# A minibinder for a histidine kinase dimerisation/phosphoacceptor domain protein

The starting design is a 94-residue minibinder that lays three helices against a mostly helical site. Its target is a signal transduction histidine kinase dimerisation/phosphoacceptor domain-containing protein from Actinomycetota.

Target sequence: MLLALEDTTTAVVAHGLLNSMAAVSGTATSLLDHWELFTDDPQLARELLQRIVRQVKMASGVLEDLVRGLPPQVASALAAIER

Starting design: MKAVIRLAKRILRLMRRSPNLSKDDRLNFVQVVLDKLLDEYEELKGPDSEPNDFPRFILYDYLNYKLSKKIEDTDDPEEMLSIAMKVFEENVLQ

The predicted pose of the binder on its target:
Amino acid sequence: MLLALEDTTTAVVAHGLLNSMAAVSGTATSLLDHWELFTDDPQLARELLQRIVRQVKMASGVLEDLVRGLPPQVASALAAIER
Amino acid sequence: MKAVIRLAKRILRLMRRSPNLSKDDRLNFVQVVLDKLLDEYEELKGPDSEPNDFPRFILYDYLNYKLSKKIEDTDDPEEMLSIAMKVFEENVLQ
């Protein structure tokens, strides 16, 4: 049980980090592949860039938390997802 | 919420006018709306919620997973956006 909880926590965190990287990569790819559409609508391009920044900041914060250990609040959230 | 509605309308217009977009592109654009919606909802909760973003990180991952599953059977941009709004409503606004 204890090993299963540790494995589950690792899997959830890894999946979320991979999802954030996919969001960054996908958003950047859409900007590059459809550049002309975004030069006609720079406000929309700005929204996509802001998403990239937010996803990177979020992933970095999670990695910093892992280096220092998980806060109790985070441990509780992971336990709720397992149910 | 007015900003999310404006973003959704701009994205819908983009998808309708750009027939060369792949389904992955459309999913990515719909996820931009969902992520913006979550960001604005979390800002309404208060300014002190940012120092520890792990619960928000998990929520984003969960919602994007549910969205990707619910849109597997549709290519209609308006339906995809509607599904994103429903996913948010059912899992955040309960």

All structures and effects on binding here are computational predictions, not measurements.

Binder helix 1 rests L7, I11 and L14 on target E47, L44 and L37, while its R10 pairs with target D41. Binder L21, in the following loop, leans on target H34. Helix 2 hydrogen-bonds through D25 and N28, sets F29 and V32 against target L48, and forms salt bridges through D35, K36 and D39. Helix 3 covers the region around target G16, M58 and V62 with F54, R56, F57, Y60 and D61.

Substitutions are always in the binder. Each variant is compared with the current lead, initially the starting design.

## D25M and D61Y

Modeling suggests that D25M with D61Y loosens binding relative to the current lead. Binder D25 hydrogen-bonds to target S30 and H34, and binder D61 to target H15. Bulkier, uncharged replacements probably disrupt these polar anchors, but the variant cannot be placed reliably, and neither substitution can be singled out.

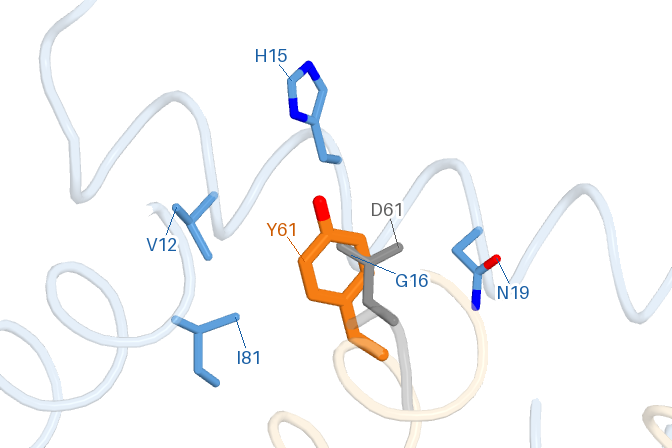
D61Y near target H15, G16 and N19, with the old side chain gray, the new one orange and target residues blue. The close-ups each come from a single predicted structure, whose polar contacts are dashed; the text goes by what most predictions agree on, which may be fewer bonds.

## K36N and P55A

The predicted outcome of K36N with P55A is no real change in binding. On helix 2, K36 forms a salt bridge with target E47 but sits near the like charge of target R54. Asparagine hardly reaches either, so lost attraction and relieved repulsion may cancel. Position 55 on helix 3 has no lasting contact either way. The lead stays.

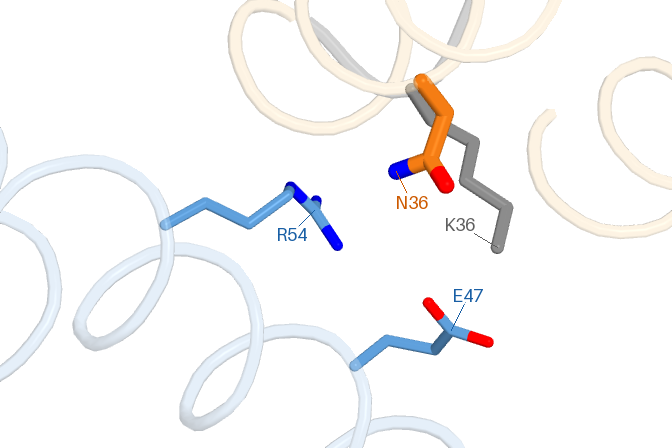
K36N beside target E47 and R54.

## V32D, K36N and D39A

With V32D, K36N and D39A in place, predicted binding is far weaker than for the current lead, and no dependable complex emerges. K36N is tolerated in the previous variant, so suspicion falls on its helix 2 neighbors. V32D puts a charge where valine meets target L48 and R51, and D39A removes a salt bridge to target R54.

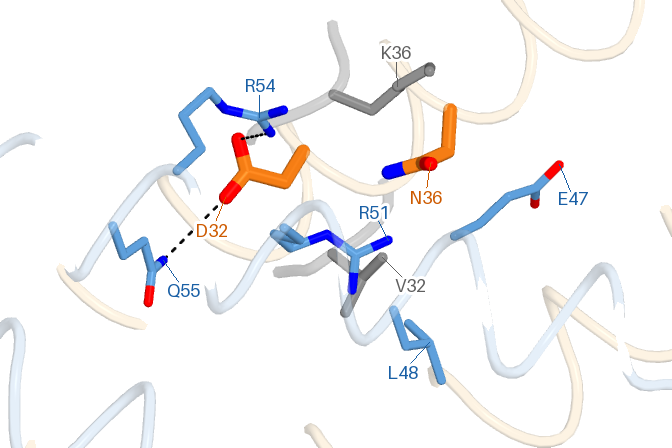
V32D and K36N with target E47, L48, R51 and R54.

## L21Y and N52Q

The variant with L21Y and N52Q is predicted to lower affinity. Both positions lie in loops: binder L21 rests on target H34, while binder N52 only grazes target D65 and P71. Tyrosine may fit poorly in the leucine's place, though the variant's placement is too uncertain to show this.

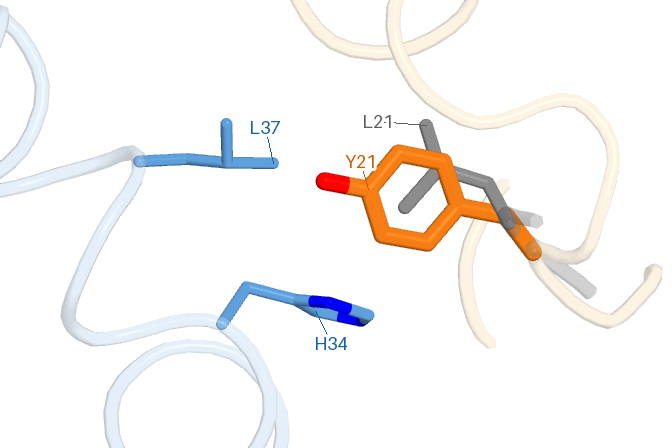
L21Y beside target H34 and L37.

## L7I, D25Q and I58V

What L7I, D25Q and I58V do together is reduce predicted binding. In the lead, binder L7 lies against target E47, and binder I58 just brushes target V12. With no settled complex to inspect, one plausible cause is that the longer, neutral glutamine cannot reproduce the hydrogen bonds from binder D25 to target S30 and H34.

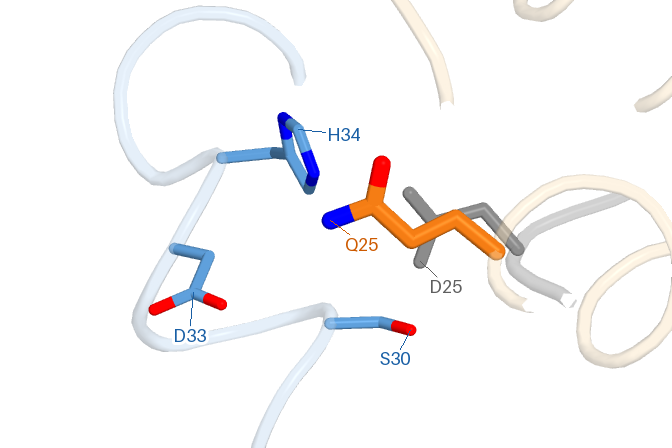
D25Q with target S30, D33 and H34.

## R17S and F57L

The modeled complex suggests that R17S with F57L tightens binding. On helix 3, leucine keeps the phenylalanine's contacts with target G16, L17, M58 and V62, and nearby binder D61 now also meets target N19. The smaller hydrophobic side chain may let the helix seat better. Position 17 on helix 1 has no consistent contact, although an indirect contribution is possible. This variant becomes the current lead.

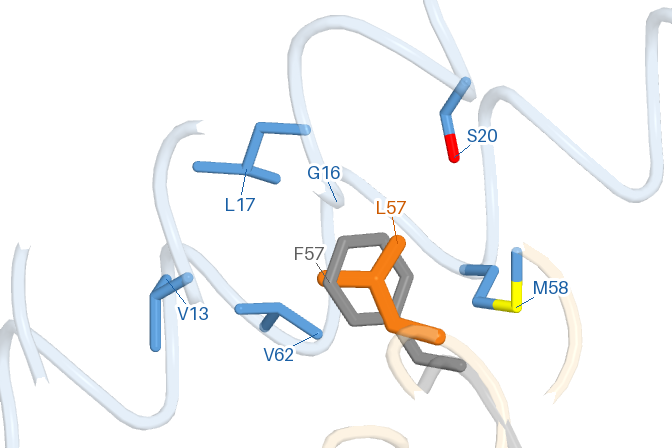
F57L among target G16, L17, M58 and V62.

## L7Q and R56K

The computed outcome of L7Q with R56K is a large loss of binding. Binder L7 lies against target E47, and binder R56 against target M58. Glutamine is less hydrophobic than leucine, and lysine keeps arginine's charge without its broad, flat tip. Either could weaken packing, but the variant has no trustworthy placement to confirm it.

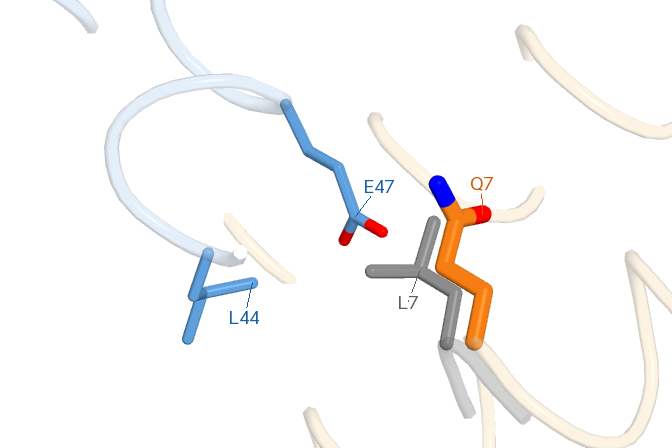
L7Q near target L44 and E47.

## Q31M and D53E

With Q31M and D53E in place, predicted binding is about the same as for the current lead. On helix 2, position 31 loses its hydrogen bond to target R51, and V32 loses contact with that arginine too. On helix 3, E53 reaches target M58 and G61, which aspartate only skims. These effects may offset each other, and neither substitution is kept.

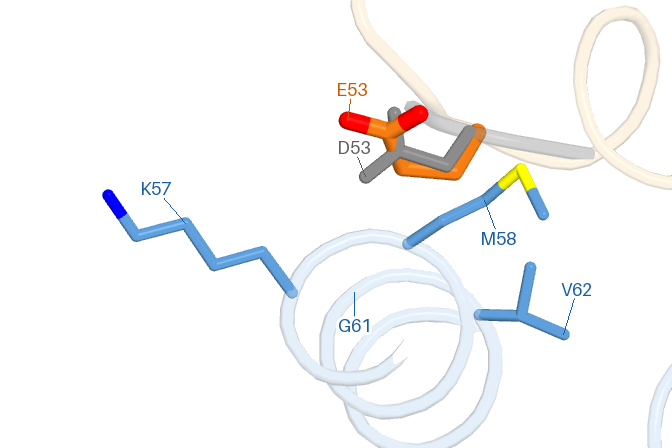
D53E with target K57, M58, G61 and V62.

## R10N, L21A and R56E

The variant with R10N, L21A and R56E is predicted to lower affinity sharply, and its binding mode is unresolved. R10N removes the charge that pairs with target D41, L21A trims the side chain resting on target H34, and R56E reverses the charge beside target M58. Three separate regions change, so the damage cannot be assigned to one.

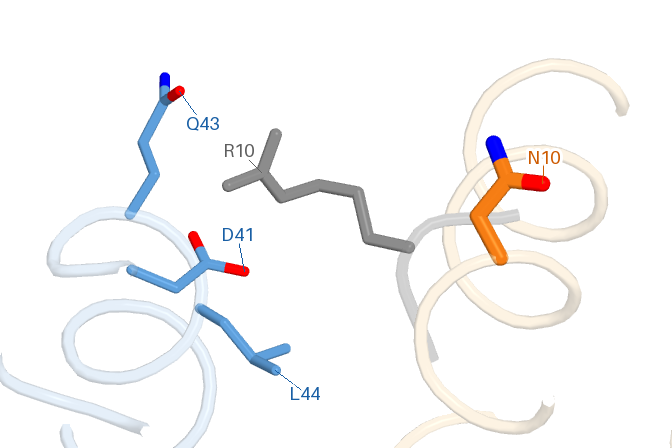
R10N near target D41, Q43 and L44, with the variant overlaid on the earlier design's pose.

## K36R and Y60N

In essence, K36R and Y60N boost predicted binding. Binder R36 keeps the salt bridge to target E47 without the lysine's close approach to target R54. On helix 3, N60 trades the tyrosine's hydrogen bond to target R51 for bonds to target N19 and Q55, while still touching target M58. A compact amide seems to suit this polar spot. Both substitutions join the lead.

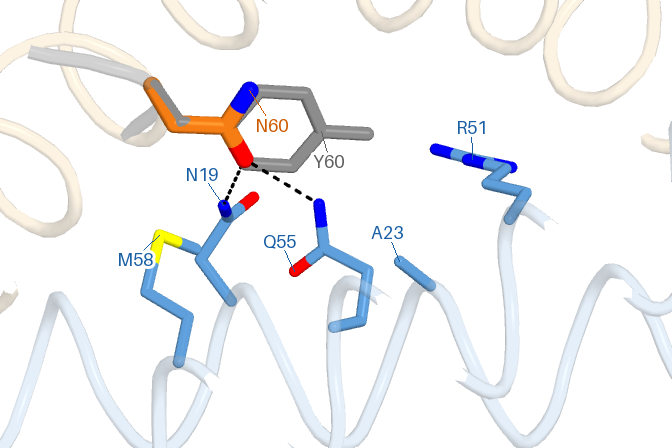
Y60N among target N19, R51, Q55 and M58.

## R10H and D25N

Modeling suggests that R10H with D25N greatly loosens binding, leaving no credible docked arrangement. Histidine is shorter than arginine and mostly neutral, so it is unlikely to keep the salt bridge to target D41. Asparagine would ease repulsion from target D33, but may be a poorer hydrogen-bond acceptor for target S30 and H34.

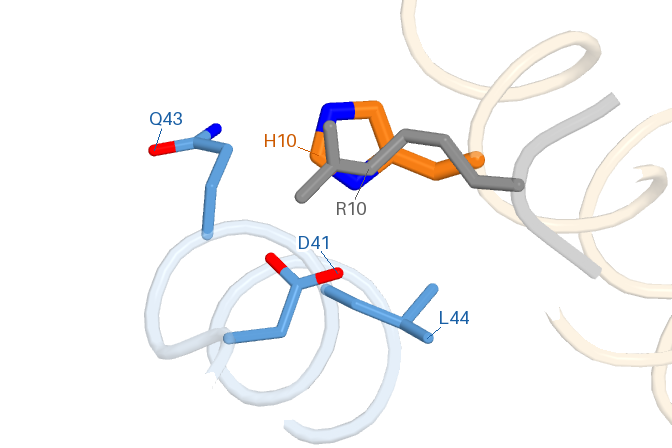
R10H beside target D41, Q43 and L44.

## L21E, D48M and N64E

The expected outcome of L21E, D48M and N64E is a large loss of binding. L21E puts a charge at the hydrophobic contact with target H34, and N64E lengthens and charges a helix 3 residue that hydrogen-bonds to target N19. Binder loop residue D48 has no stable contact and seems a less likely cause, although the variant's own contacts cannot be established.

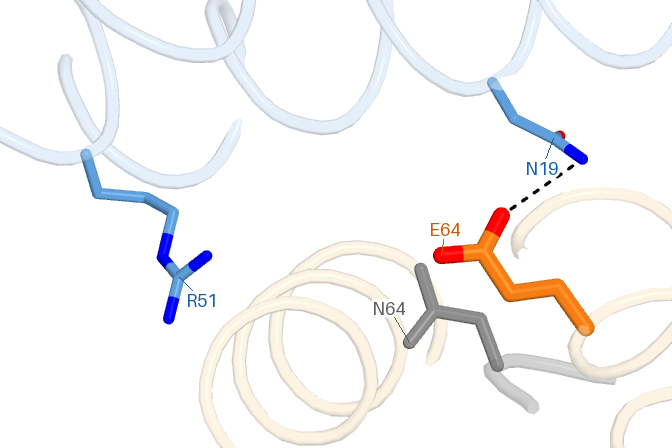
N64E with target N19 and R51.

## R36K, D39E and E50F

With R36K, D39E and E50F in place, modeled binding roughly matches the current lead, which is retained. Binder K36 still pairs with target E47, binder E39 still lies against target R54, and loop position 50 remains without a steady partner. Binder F54 gains contact with target P72, to no evident benefit. The tolerance of lysine hints that Y60N matters more than K36R in their joint gain.

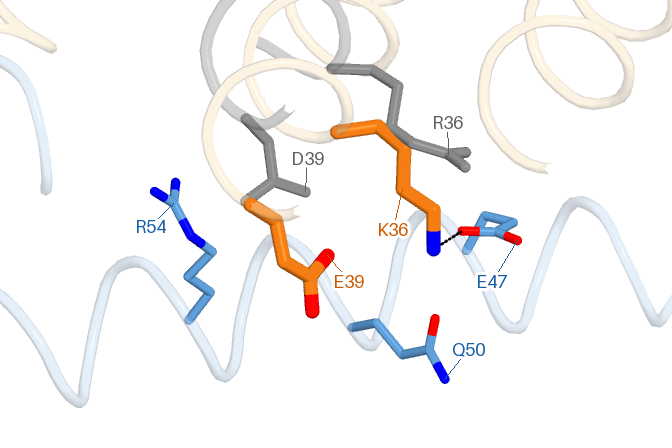
R36K and D39E with target E47, Q50 and R54.

## F29L and D61H

The variant with F29L and D61H is computed to lower affinity. Binder L29 keeps target F38 and L48 but no longer reaches target S30. Binder H61 stays against target H15, G16 and N19, yet loses the hydrogen bonds to the H15 side chain and G16 backbone. Helix 2 gains a hydrogen bond and a salt bridge elsewhere while shedding some packing, which apparently does not compensate.

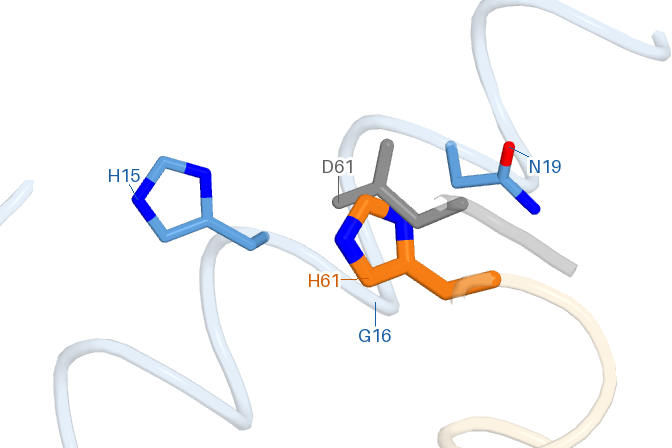
D61H beside target H15, G16 and N19.

## D39Q, D53M and N64D

What D39Q, D53M and N64D do is strengthen predicted binding. Binder M53 adds target M58 to the aspartate's contact with target G61, plausibly extending the hydrophobic patch. Binder Q39 stays against target R54, and binder D64 keeps the hydrogen bond to target N19.

Nearby, binder D35 switches its salt bridge from target R51 to R54, and binder V32 gains contact with target E47. No single substitution can take the credit, and all three pass into the lead.

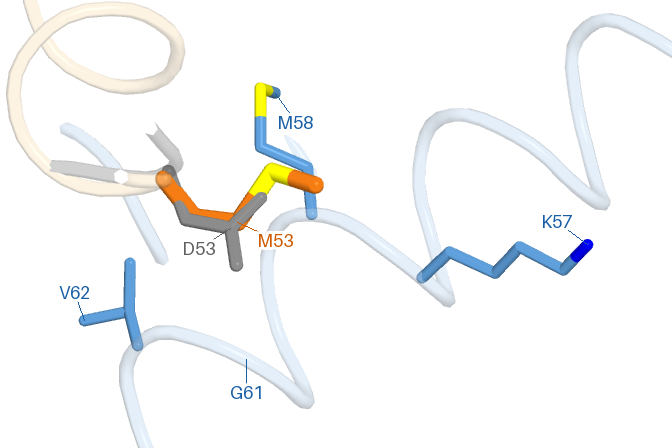
D53M with target K57, M58, G61 and V62.

## N20Q and F54M

The modeled complex suggests that N20Q with F54M leaves binding essentially unchanged. Binder Q20, in a loop, only brushes target H34 and L37. Binder M54 retains target V13 and V62 but gives up target D65 and L66, so covering the valines may be what matters here. Neither substitution is carried forward.

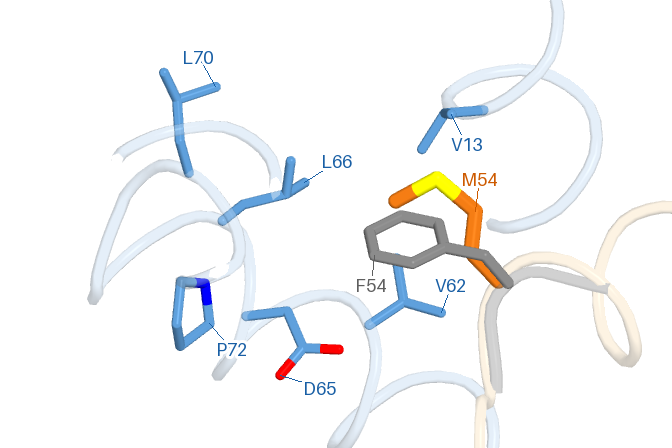
F54M among target V13, V62, D65 and L66.

## F29E, L57A and D61M

The predicted outcome of F29E, L57A and D61M is a severe loss of binding, with no well-defined complex. F29E brings a charge to target F38 and L48, L57A shrinks the cover over target L17, M58 and V62, and D61M removes the carboxylate bonded to target H15 and G16. Each could plausibly contribute.

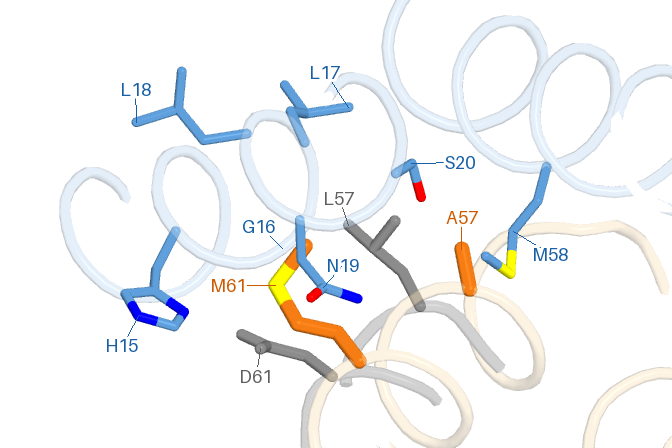
D61M and L57A near target H15, G16, L17 and M58, with the variant overlaid on the earlier design's pose.

## D25S and D64N

With D25S and D64N in place, predicted binding is weaker than for the current lead. Binder S25 loses the hydrogen bonds to target S30 and H34, binder N64 scarcely reaches target N19, and binder V32 slips off target R51. Because asparagine at 64 does bond to target N19 in an earlier lead, the short serine is the likelier cause.

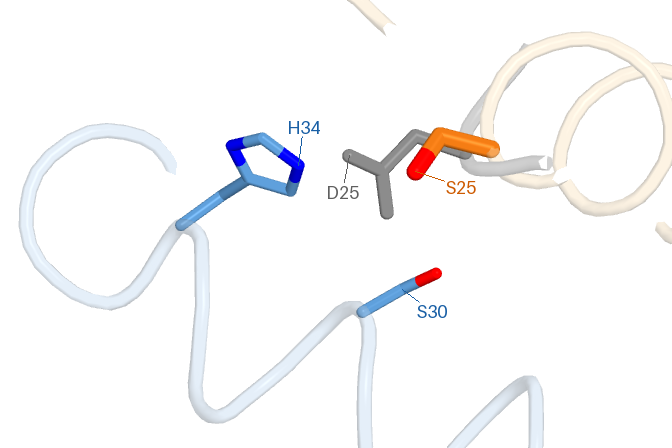
D25S beside target S30 and H34.

## The final design

The best design carries R17S, K36R, D39Q, D53M, F57L, Y60N and N64D. It is predicted to bind far better than the starting design, and its interface is modeled with confidence.

Final sequence: MKAVIRLAKRILRLMRSSPNLSKDDRLNFVQVVLDRLLQEYEELKGPDSEPNMFPRLILNDYLDYKLSKKIEDTDDPEEMLSIAMKVFEENVLQ

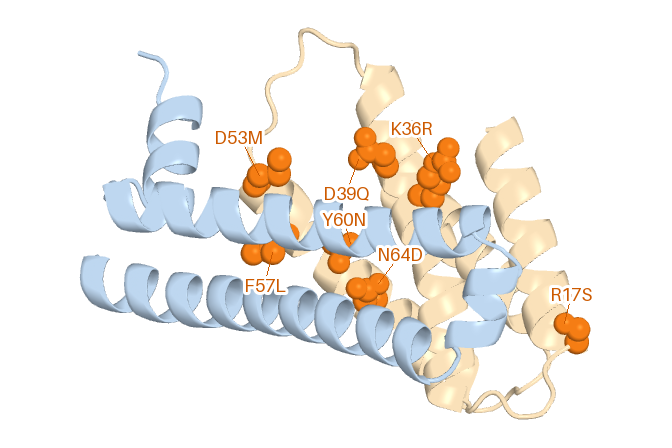
The whole final complex, with the target pale blue, the binder pale orange and side chains that differ from the start as orange spheres.

## What this target wants from a binder

The predictions favor two hydrophobic patches flanked by short polar anchors, though every variant combines substitutions, so each positional preference is an inference. Binder F29 and V32 cover the patch around target L48. Binder M53, F54 and L57 cover the one around target M58 and V62, where leucine at 57 appears sufficient and methionine at 54 is tolerated.

The favored anchors are binder D25, facing target S30 and H34, and binder D61, facing target H15 and G16. Every variant replacing either has weaker predicted binding. The same holds for the binder's hydrophobic L7 and L21, its R10 opposite target D41, and its R56 against target M58.

Compact hydrogen-bonding residues, N60 and D64 in the binder, appear to suit target Q55 and N19. There is more freedom at binder position 36, which accepts arginine, lysine or asparagine, and at 39, which accepts aspartate, glutamate or glutamine. The predictions argue against acidic residues at binder positions 21, 29 and 32, against alanine at 21 and 57, and against even conservative replacements of the anchoring D25.